# Binder edits against the molybdopterin synthase sulfur carrier subunit

The target is the molybdopterin synthase sulfur carrier subunit from Gammaproteobacteria.

Target sequence: MARVIMNSFLRDALGDAGSTLDPAGNLEIPVTSMRGLFTALDAEYPGCRNALSSAAVAIDGDIYTDALIEPLNETSEVVFIPAIEGG

Starting minibinder, the first template: SRRMLVLKVQYKISKVANRANQYASKKFKGLPKEVMKRFTKHADNVVADIENRMMDLVKNGSDEDLRKLLDSIESEIMTKSRAFVDKELKAHN

A model of the two together, with the target as the first chain:
């Protein structure tokens, strides 16, 4: 299962259901790609794909601004990073 | 690049804040859920303050200022988190 690290950005992106999530808990999602992860998250939390669409993604500490094609495995750690407009 | 440095700052904030929430959750085991909710609000405010300072440095500071912020994130978040936890635990003794 890929692990998605909980942060306030993710909680907000998951909508009303996200506000009930344990801030100390991470999500464990059985997926093999970032595309699969976005699909699985949006199925459980409708609308979150749009909310996360502009985010950067860290996969095992490597930061991607477009991670959609990146593979995931059972040891993968994913962090969604809010994009800062303009700098 | 400066963009990558900013992303590293935000990544570090996320990782440390997650560790701080896990630390507090373990310390508050068996206490009312309201205690952890107060901690989470406090932690989110600490994060917001660091993010605001990061944004100011993007506009008005140097890359070295951003690297110094990056290096301070773990100590600031964890020190403030431990202090908040200690205060809450004393209130429940």
């Amino acid at each position: 299962m890929a692990r998605v690290i909980m942060n306030s950005f993710l909680r907000d992106a998951l909508g009303d259901a996200g506000s009930t999530l344990d801030p100390a808990g991470n999500l464990e999602i059985p997926v093999t790609s970032m595309r699969g992860l976005f699909t699985a998250l949006d199925a459980e939390y409708p609308g979150c794909r749009n909310a996360l669409s502009s985010a950067a993604v860290a996969i095992d500490g490597d930061i991607y601004t477009d991670a959609l094609i990146e593979p995931l495995n059972e040891t993968s750690e994913v962090v969604f990073i809010p994009a800062i407009e303009g700098g | 690049s400066r963009r990558m440095l900013v992303l590293k700052v935000q990544y570090k904030i996320s990782k440390v804040a997650n560790r701080a929430n896990q630390y507090a959750s373990k310390k508050f085991k068996g206490l009312p859920k309201e205690v952890m909710k107060r901690f989470t609000k406090h932690a989110d405010n600490v994060v917001a303050d660091i993010e605001n300072r990061m944004m100011d440095l993007v506009k008005n500071g140097s890359d070295e200022d951003l690297r110094k912020l990056l290096d301070s994130i773990e100590s600031e978040i964890m020190t403030k988190s431990r202090a908040f936890v200690d205060k809450e635990l004393k209130a429940h003794n």

Every structure and binding outcome here comes from prediction, not measurement.

## Step 1: R3H/S14W/N18M/D44Y

R3H/S14W/N18M/D44Y is expected to weaken binding greatly. In the template, Ser14 hydrogen-bonds to target Asn7, Asn18 hydrogen-bonds to target Asn26 and the Met6 backbone, and Asp44 forms a salt bridge with target Arg11. Arg3 only grazes target Thr65. The variant cannot be placed reliably, so its contacts are unknown, but trading these polar groups for bulky side chains plausibly costs too much.

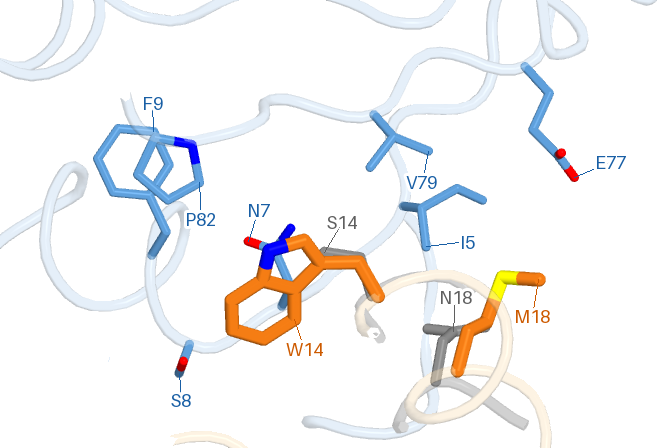
S14W and N18M near target Ile5, Asn7, Val79 and Pro82, with old side chains gray, new ones orange and target residues blue. Throughout, dashed lines are the polar contacts of just the one model drawn; the discussion ignores those that don't recur across predictions.

## Step 2: R3Y/M4E/L7E/K8N

The R3Y/M4E/L7E/K8N variant is predicted to bind less strongly. The template's Met4 and Leu7, on helix 1, both rest against target Ile63. Glu4 lets go, while Glu7 stays and brings a charge to a hydrophobic surface, a likely poor match. Tyr3 and Asn8 remain as marginal as the residues they replace.

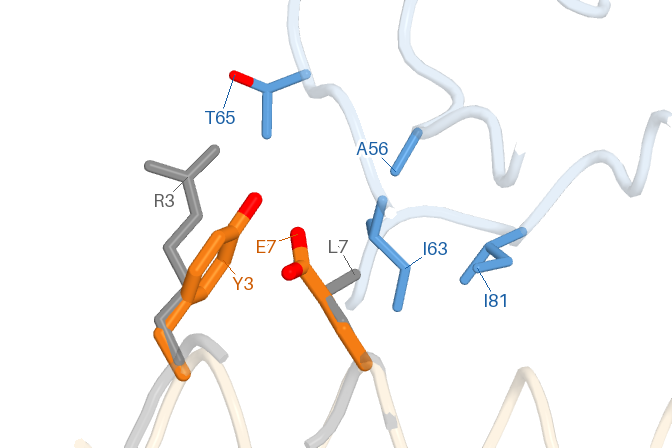
L7E and R3Y with target Ala56, Ile63, Thr65 and Ile81.

## Step 3: L7A/Q22H/M36Q/D44E

With L7A/Q22H/M36Q/D44E, the design is predicted to be a looser binder than the template. Ala7 still meets target Ile63, though with less side chain to bury. His22 and Gln36 both draw back from target Ala24, and the binder's Gln10 loses its hydrogen bond to the backbone of target Pro82. Glu44 preserves the salt bridge, so the cost may lie in these scattered losses.

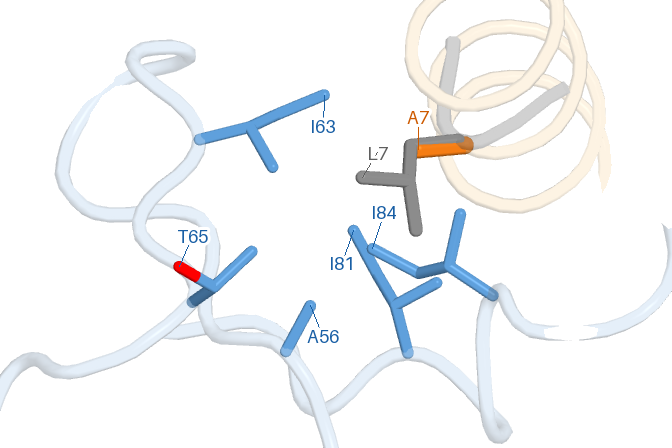
L7A with target Ala56, Ile63 and Ile81.

## Step 4: N21L

N21L is expected to improve binding. Asn21, on helix 1, lies against target Pro23 and Ala24 without a hydrogen bond. Leu21 keeps only the Ala24 contact, and the binder's Ser14 loses its packing with target Asn7, so the contacts alone do not explain the gain. A nonpolar side chain may simply be easier to bury against this loop than an amide. N21L enters the template.

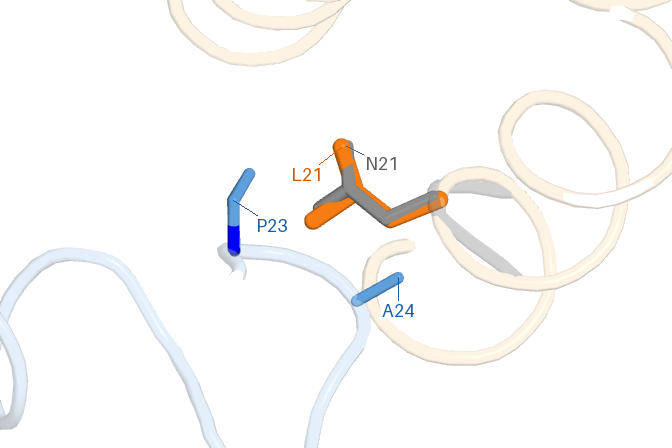
N21L beside target Pro23 and Ala24.

## Step 5: R3K/L7K/Y11K/D44L

The R3K/L7K/Y11K/D44L variant is predicted to bind far less strongly, and it has no dependable modelled pose. The template's Tyr11 covers a nonpolar patch formed by target Ala58, Gly61, Val79 and Ile81, with Leu7 nearby on target Ile63. Lysines would bring charge to both sites, and Leu44 cannot pair with target Arg11. Any of these could contribute.

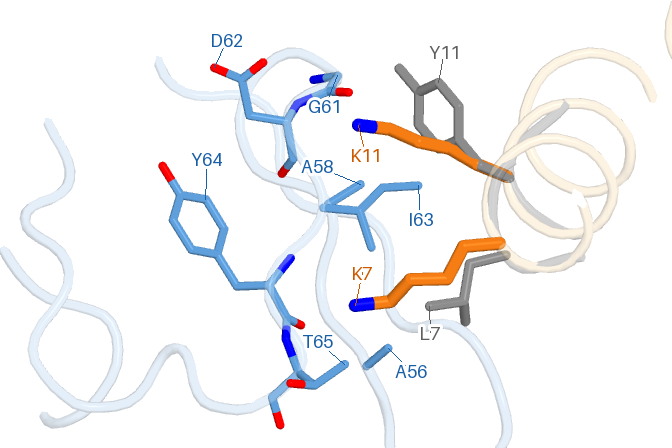
Y11K and L7K, laid onto the template's pose, near target Ala58, Gly61 and Ile63.

## Step 6: K8Y/S14H/T40S/E51Y

K8Y/S14H/T40S/E51Y gives a predicted tighter binder than the template. Tyr8 settles against target Ile63, which Lys8 only brushed. His14 trades the serine's hydrogen bond for packing with target Asn7 and Pro82. On helix 2, Ser40 stays on target Pro23 and Tyr51 just reaches target Pro82 and Ile84.

Elsewhere, binder Lys15 gains target Val79, Leu21 reaches target Pro23, and Gln22 hydrogen-bonds to the target's Ala24 backbone. Broader coverage of nonpolar surface is a plausible cause, though no edit can be credited alone. All four are carried forward.

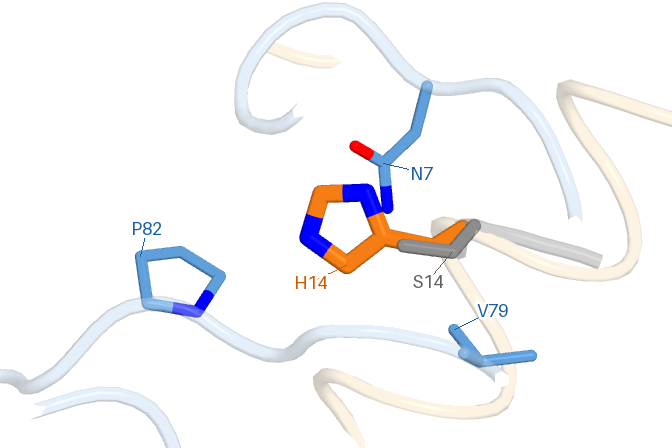
S14H with target Asn7, Val79 and Pro82.

## Step 7: L7D/Y8D/K15L/Y51S

L7D/Y8D/K15L/Y51S is expected to weaken binding severely. Asp7 puts a carboxylate against target Ile63, while Asp8 largely withdraws from it and binder Met4 loses it too. Leu15 gives up the lysine's salt bridge with target Glu77, and Ser51 falls short of the target. New contacts from binder Val6 and Tyr11 apparently cannot compensate.

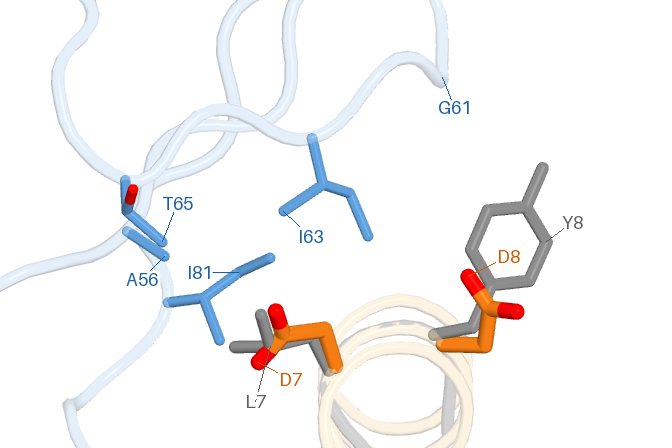
L7D and Y8D around target Ala56, Gly61 and Ile63.

## Step 8: Y8N/Y11M/H14V/L21S

As modelled, the Y8N/Y11M/H14V/L21S variant binds much less strongly. Met11 keeps target Ala58 and Gly61 but misses Val79 and Ile81, suggesting that a flexible chain covers this patch less well than a ring. Asn8 hardly reaches target Ile63, Val14 exchanges target Pro82 for Val79, and Ser21 loses target Pro23. Packing thins along much of helix 1.

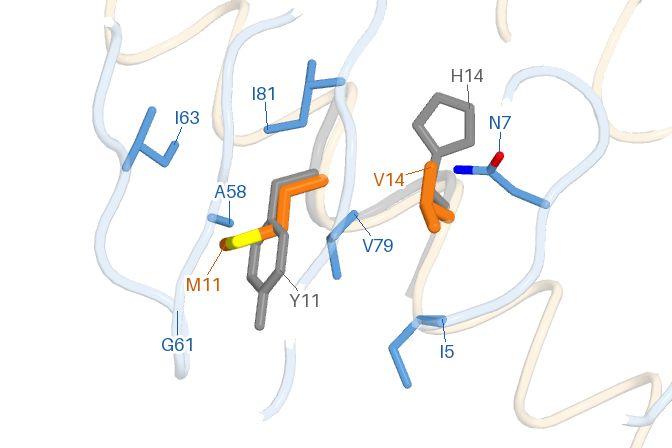
Y11M and H14V among target Asn7, Ala58, Gly61, Val79 and Ile81.

## Step 9: H14A/L21Q/D44E/S72G

With H14A/L21Q/D44E/S72G, the modelled result is a looser binder than the template. Ala14 touches target Asn7 but no longer Pro82. Gln21 keeps the leucine's contacts while returning an amide to the site, and Glu44 keeps the salt bridge. Gly72 is away from the target but could destabilize helix 3. The contacts do not single out a cause.

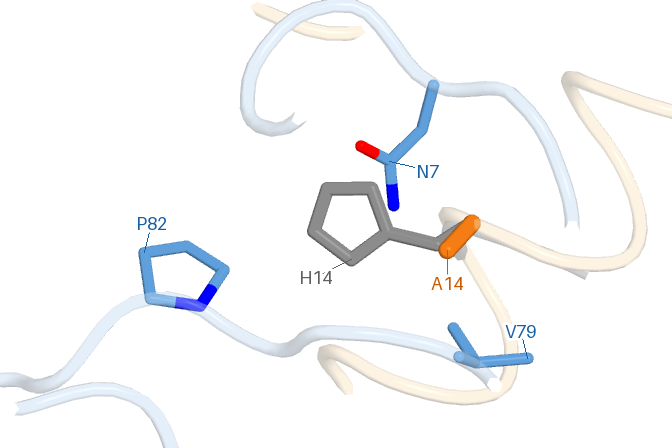
H14A with target Asn7, Val79 and Pro82.

## Step 10: K15S/D44H/M54W/V58N

K15S/D44H/M54W/V58N is expected to weaken binding sharply. None of the new side chains holds a lasting contact. The salt bridges from Lys15 to target Glu77 and from Asp44 to target Arg11 both vanish. Trp54 loses the methionine's contact with target Ile84, as do binder Gln10 and Met55. Both charge pairing and hydrophobic burial probably suffer.

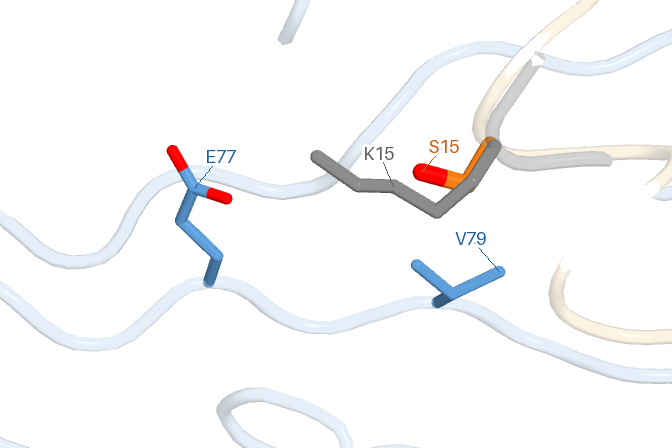
K15S beside target Glu77 and Val79.

## Step 11: L7I/Y11W/H14M/D44A

The L7I/Y11W/H14M/D44A variant is predicted to bind far less strongly. Its placement is too uncertain to read contacts from. The helix 1 edits offer hydrophobic side chains, but of different shapes, and tryptophan may not fit where Tyr11 lies against target Ala58 and Gly61. Ala44 also removes the charge facing target Arg11, so shape cannot be blamed alone.

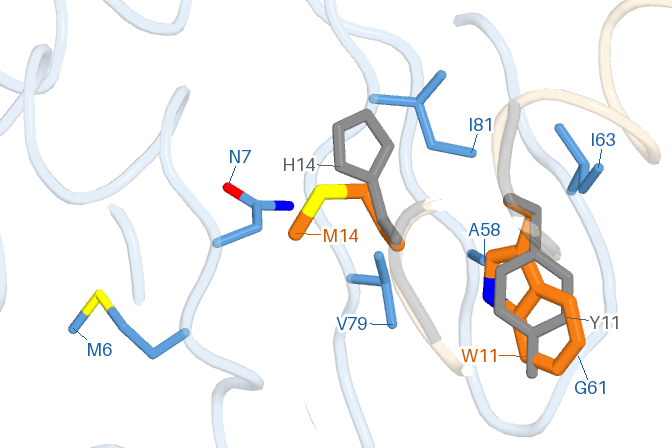
Y11W and H14M, laid onto the template's pose, near target Asn7, Ala58, Gly61 and Val79.

## Step 12: K29S

K29S yields about as tight a predicted binder as the template. Position 29 sits in a binder loop, where neither lysine nor serine engages the target, so little change is unsurprising. The template keeps Lys29.

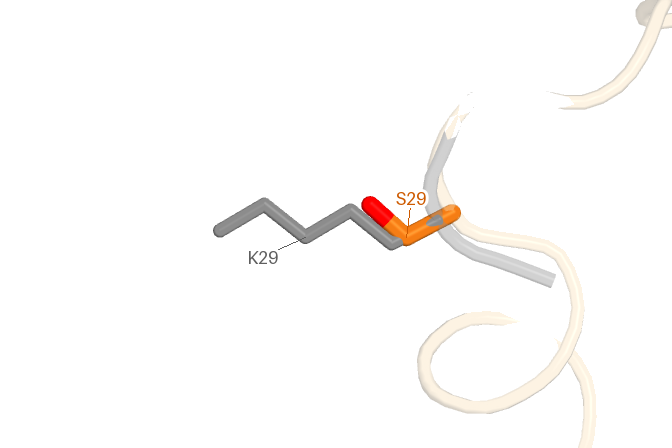
K29S, with no target residue close enough to be drawn.

## Step 13: M55Y

M55Y is expected to leave binding essentially as is. Tyr55, on helix 2, leans against target Ile84 as Met55 does. The site seems to accept either a flexible hydrophobic chain or a ring, with no reward for the extra bulk. Met55 stays.

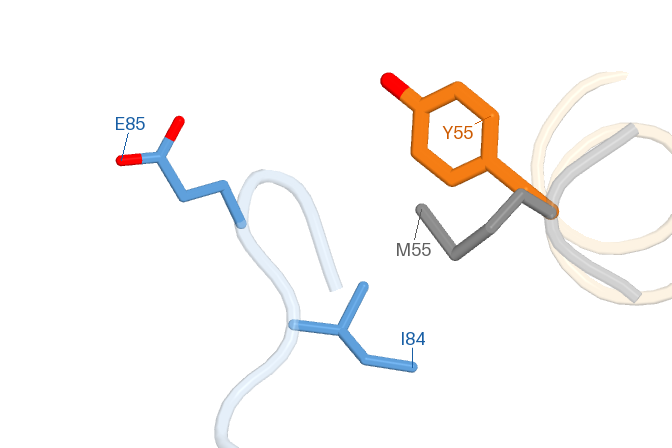
M55Y next to target Ile84 and Glu85.

## Step 14: H14L

As modelled, the H14L variant binds about as strongly. Leu14 keeps target Asn7 and exchanges the histidine's contact with target Pro82 for Val79 and Ile81. The two ways of filling this site appear equivalent, suggesting that the imidazole itself is not required. His14 is retained.

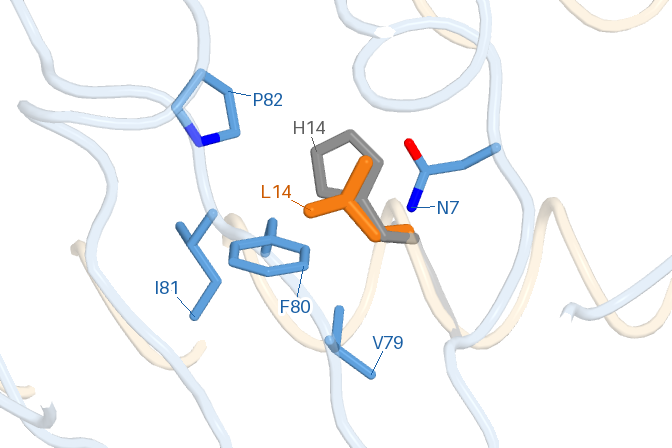
H14L among target Asn7, Val79, Ile81 and Pro82.

## Step 15: Y8S/H14S/Q22N/S40T

Y8S/H14S/Q22N/S40T makes a far looser binder than the template in the prediction. Ser14 recovers its hydrogen bond to target Asn7 but loses the histidine's packing, and Ser8 scarcely meets target Ile63. Asn22 keeps the backbone hydrogen bond to target Ala24 without packing against it, while Thr40 stays on target Pro23. Hydrogen bonds seem unable to make up for the surface left uncovered.

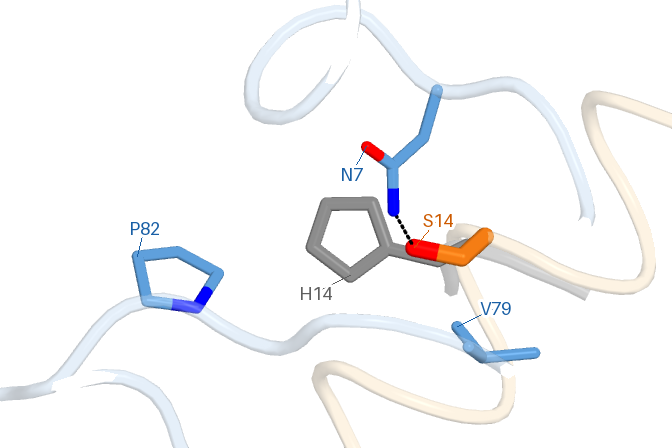
H14S with target Asn7, Val79 and Pro82.

## Step 16: V6S/Y8W/K15E/S40K

V6S/Y8W/K15E/S40K is expected to weaken binding heavily, and no trustworthy complex emerges. Glu15 would face target Glu77 with a like charge, turning attraction into repulsion. Trp8 and Lys40 might also crowd target Ile63 and Pro23, respectively, whereas Val6 had only a faint contact to lose. These explanations rest on the template's geometry.

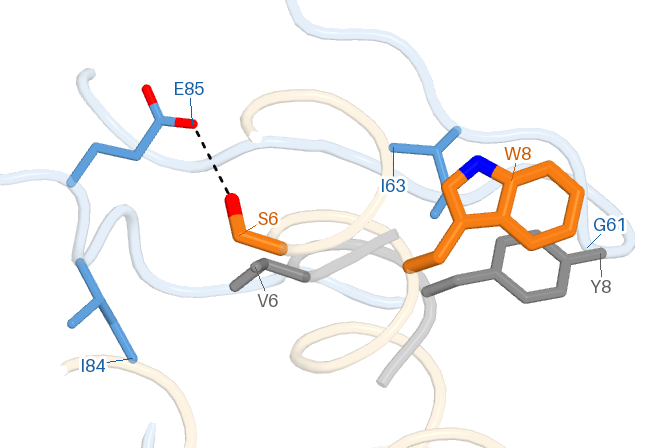
Y8W and V6S near target Gly61, Ile63 and Ile84.

## Step 17: Q10L/N18M/L21N/S40Q

The Q10L/N18M/L21N/S40Q variant is predicted to bind much less strongly. Leu10 keeps target Ile81 but loses Ile84 and the hydrogen bond to the Pro82 backbone. Met18 fits against target Ile5, Met6 and Ala24 but cannot reproduce the asparagine's hydrogen bonds. Asn21 gains one to the target's Pro23 backbone, while Gln40 loosens from that residue. The lost amides at 10 and 18 are plausible causes, along with the reversal of N21L.

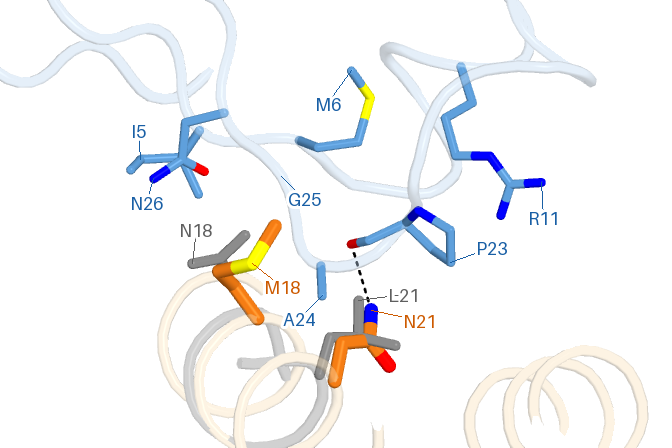
N18M and L21N near target Ile5, Met6, Pro23, Ala24 and Asn26.

## Step 18: Q10V

With Q10V alone, the design is predicted to be a looser binder than the template. Val10 nestles against target Ile81, Pro82 and Ile84, but its side chain cannot hydrogen-bond to the Pro82 backbone. Binder His14 also loses target Pro82, and Lys15 loses target Val79. The glutamine's hydrogen bond may therefore help seat helix 1 in a way that packing does not replace.

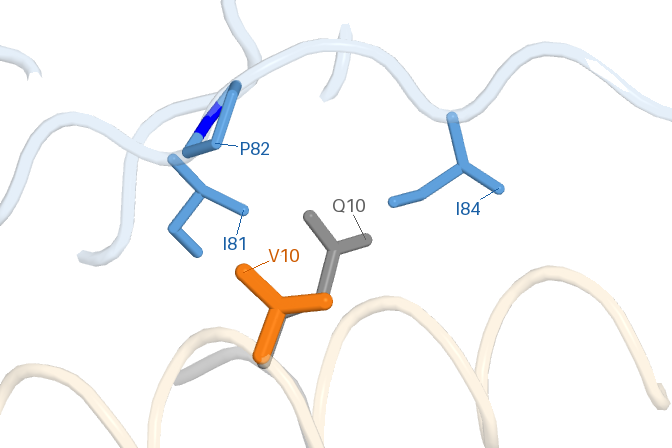
Q10V with target Ile81, Pro82 and Ile84.

## Step 19: V9I/L21V/D63E/L69F

V9I/L21V/D63E/L69F is expected to improve binding. Only position 21 meets the target, where valine keeps Ala24 and gives up Pro23. Binder Tyr51 now sits firmly on target Pro82, while Tyr11 loses target Ile81. These shifts do not clearly explain the gain. Ile9, along with Glu63 and Phe69 on helix 3, might act through the binder's own fold. All four edits are kept.

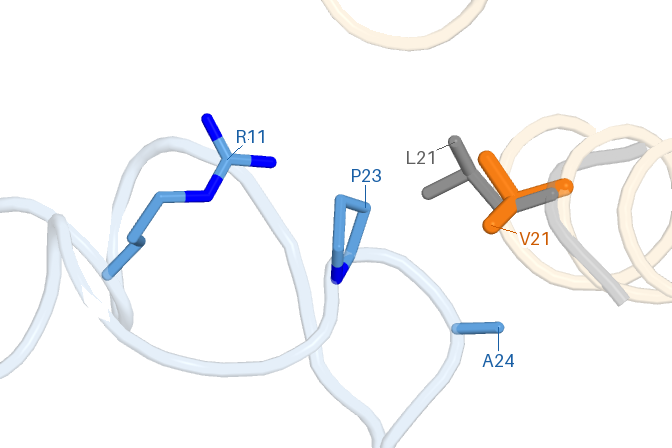
L21V near target Arg11, Pro23 and Ala24.

## Final design and what the target wants

The best design is the one from step 19, carrying K8Y/V9I/S14H/N21V/T40S/E51Y/D63E/L69F relative to the start. Its interface is confidently modelled, and it is predicted to bind far more strongly than the starting design.

Final sequence: SRRMLVLYIQYKIHKVANRAVQYASKKFKGLPKEVMKRFSKHADNVVADIYNRMMDLVKNGSEEDLRKFLDSIESEIMTKSRAFVDKELKAHN

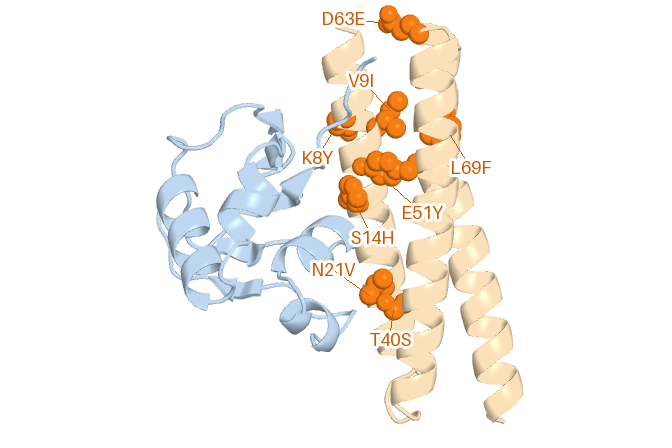
The final complex, with the target pale blue, the binder pale orange and side chains that differ from the start as orange spheres.

The predictions favor a helix 1 that covers the target's nonpolar surface. Binder Met4, Leu7 and Tyr8 gather around target Ile63, and Tyr11 lies over target Ala58, Gly61 and Val79. Histidine and leucine serve equally at position 14, beside target Asn7. Position 21 favors a nonpolar side chain, leucine or valine, against target Ala24. From helix 2, Met36 and Ser40 meet target Pro23, Tyr51 meets target Pro82, and methionine or tyrosine at 55 covers target Ile84.

They also favor keeping specific polar partners. Binder Gln10 hydrogen-bonds to the target's Pro82 backbone, Asn18 to its Met6 backbone and Asn26, and Gln22 to its Ala24 backbone. Position 15 suits a positive charge facing target Glu77, and position 44 a negative one facing target Arg11.

The predictions disfavor charges near target Ile63, replacing binder Tyr11, small side chains at 8 and 14, and giving up hydrogen-bonding amides or salt bridges. Only the preferences at 10, 21 and 55, and the tolerance of leucine at 14, rest on single edits. The rest are inferred from contacts and combined edits, and are less certain.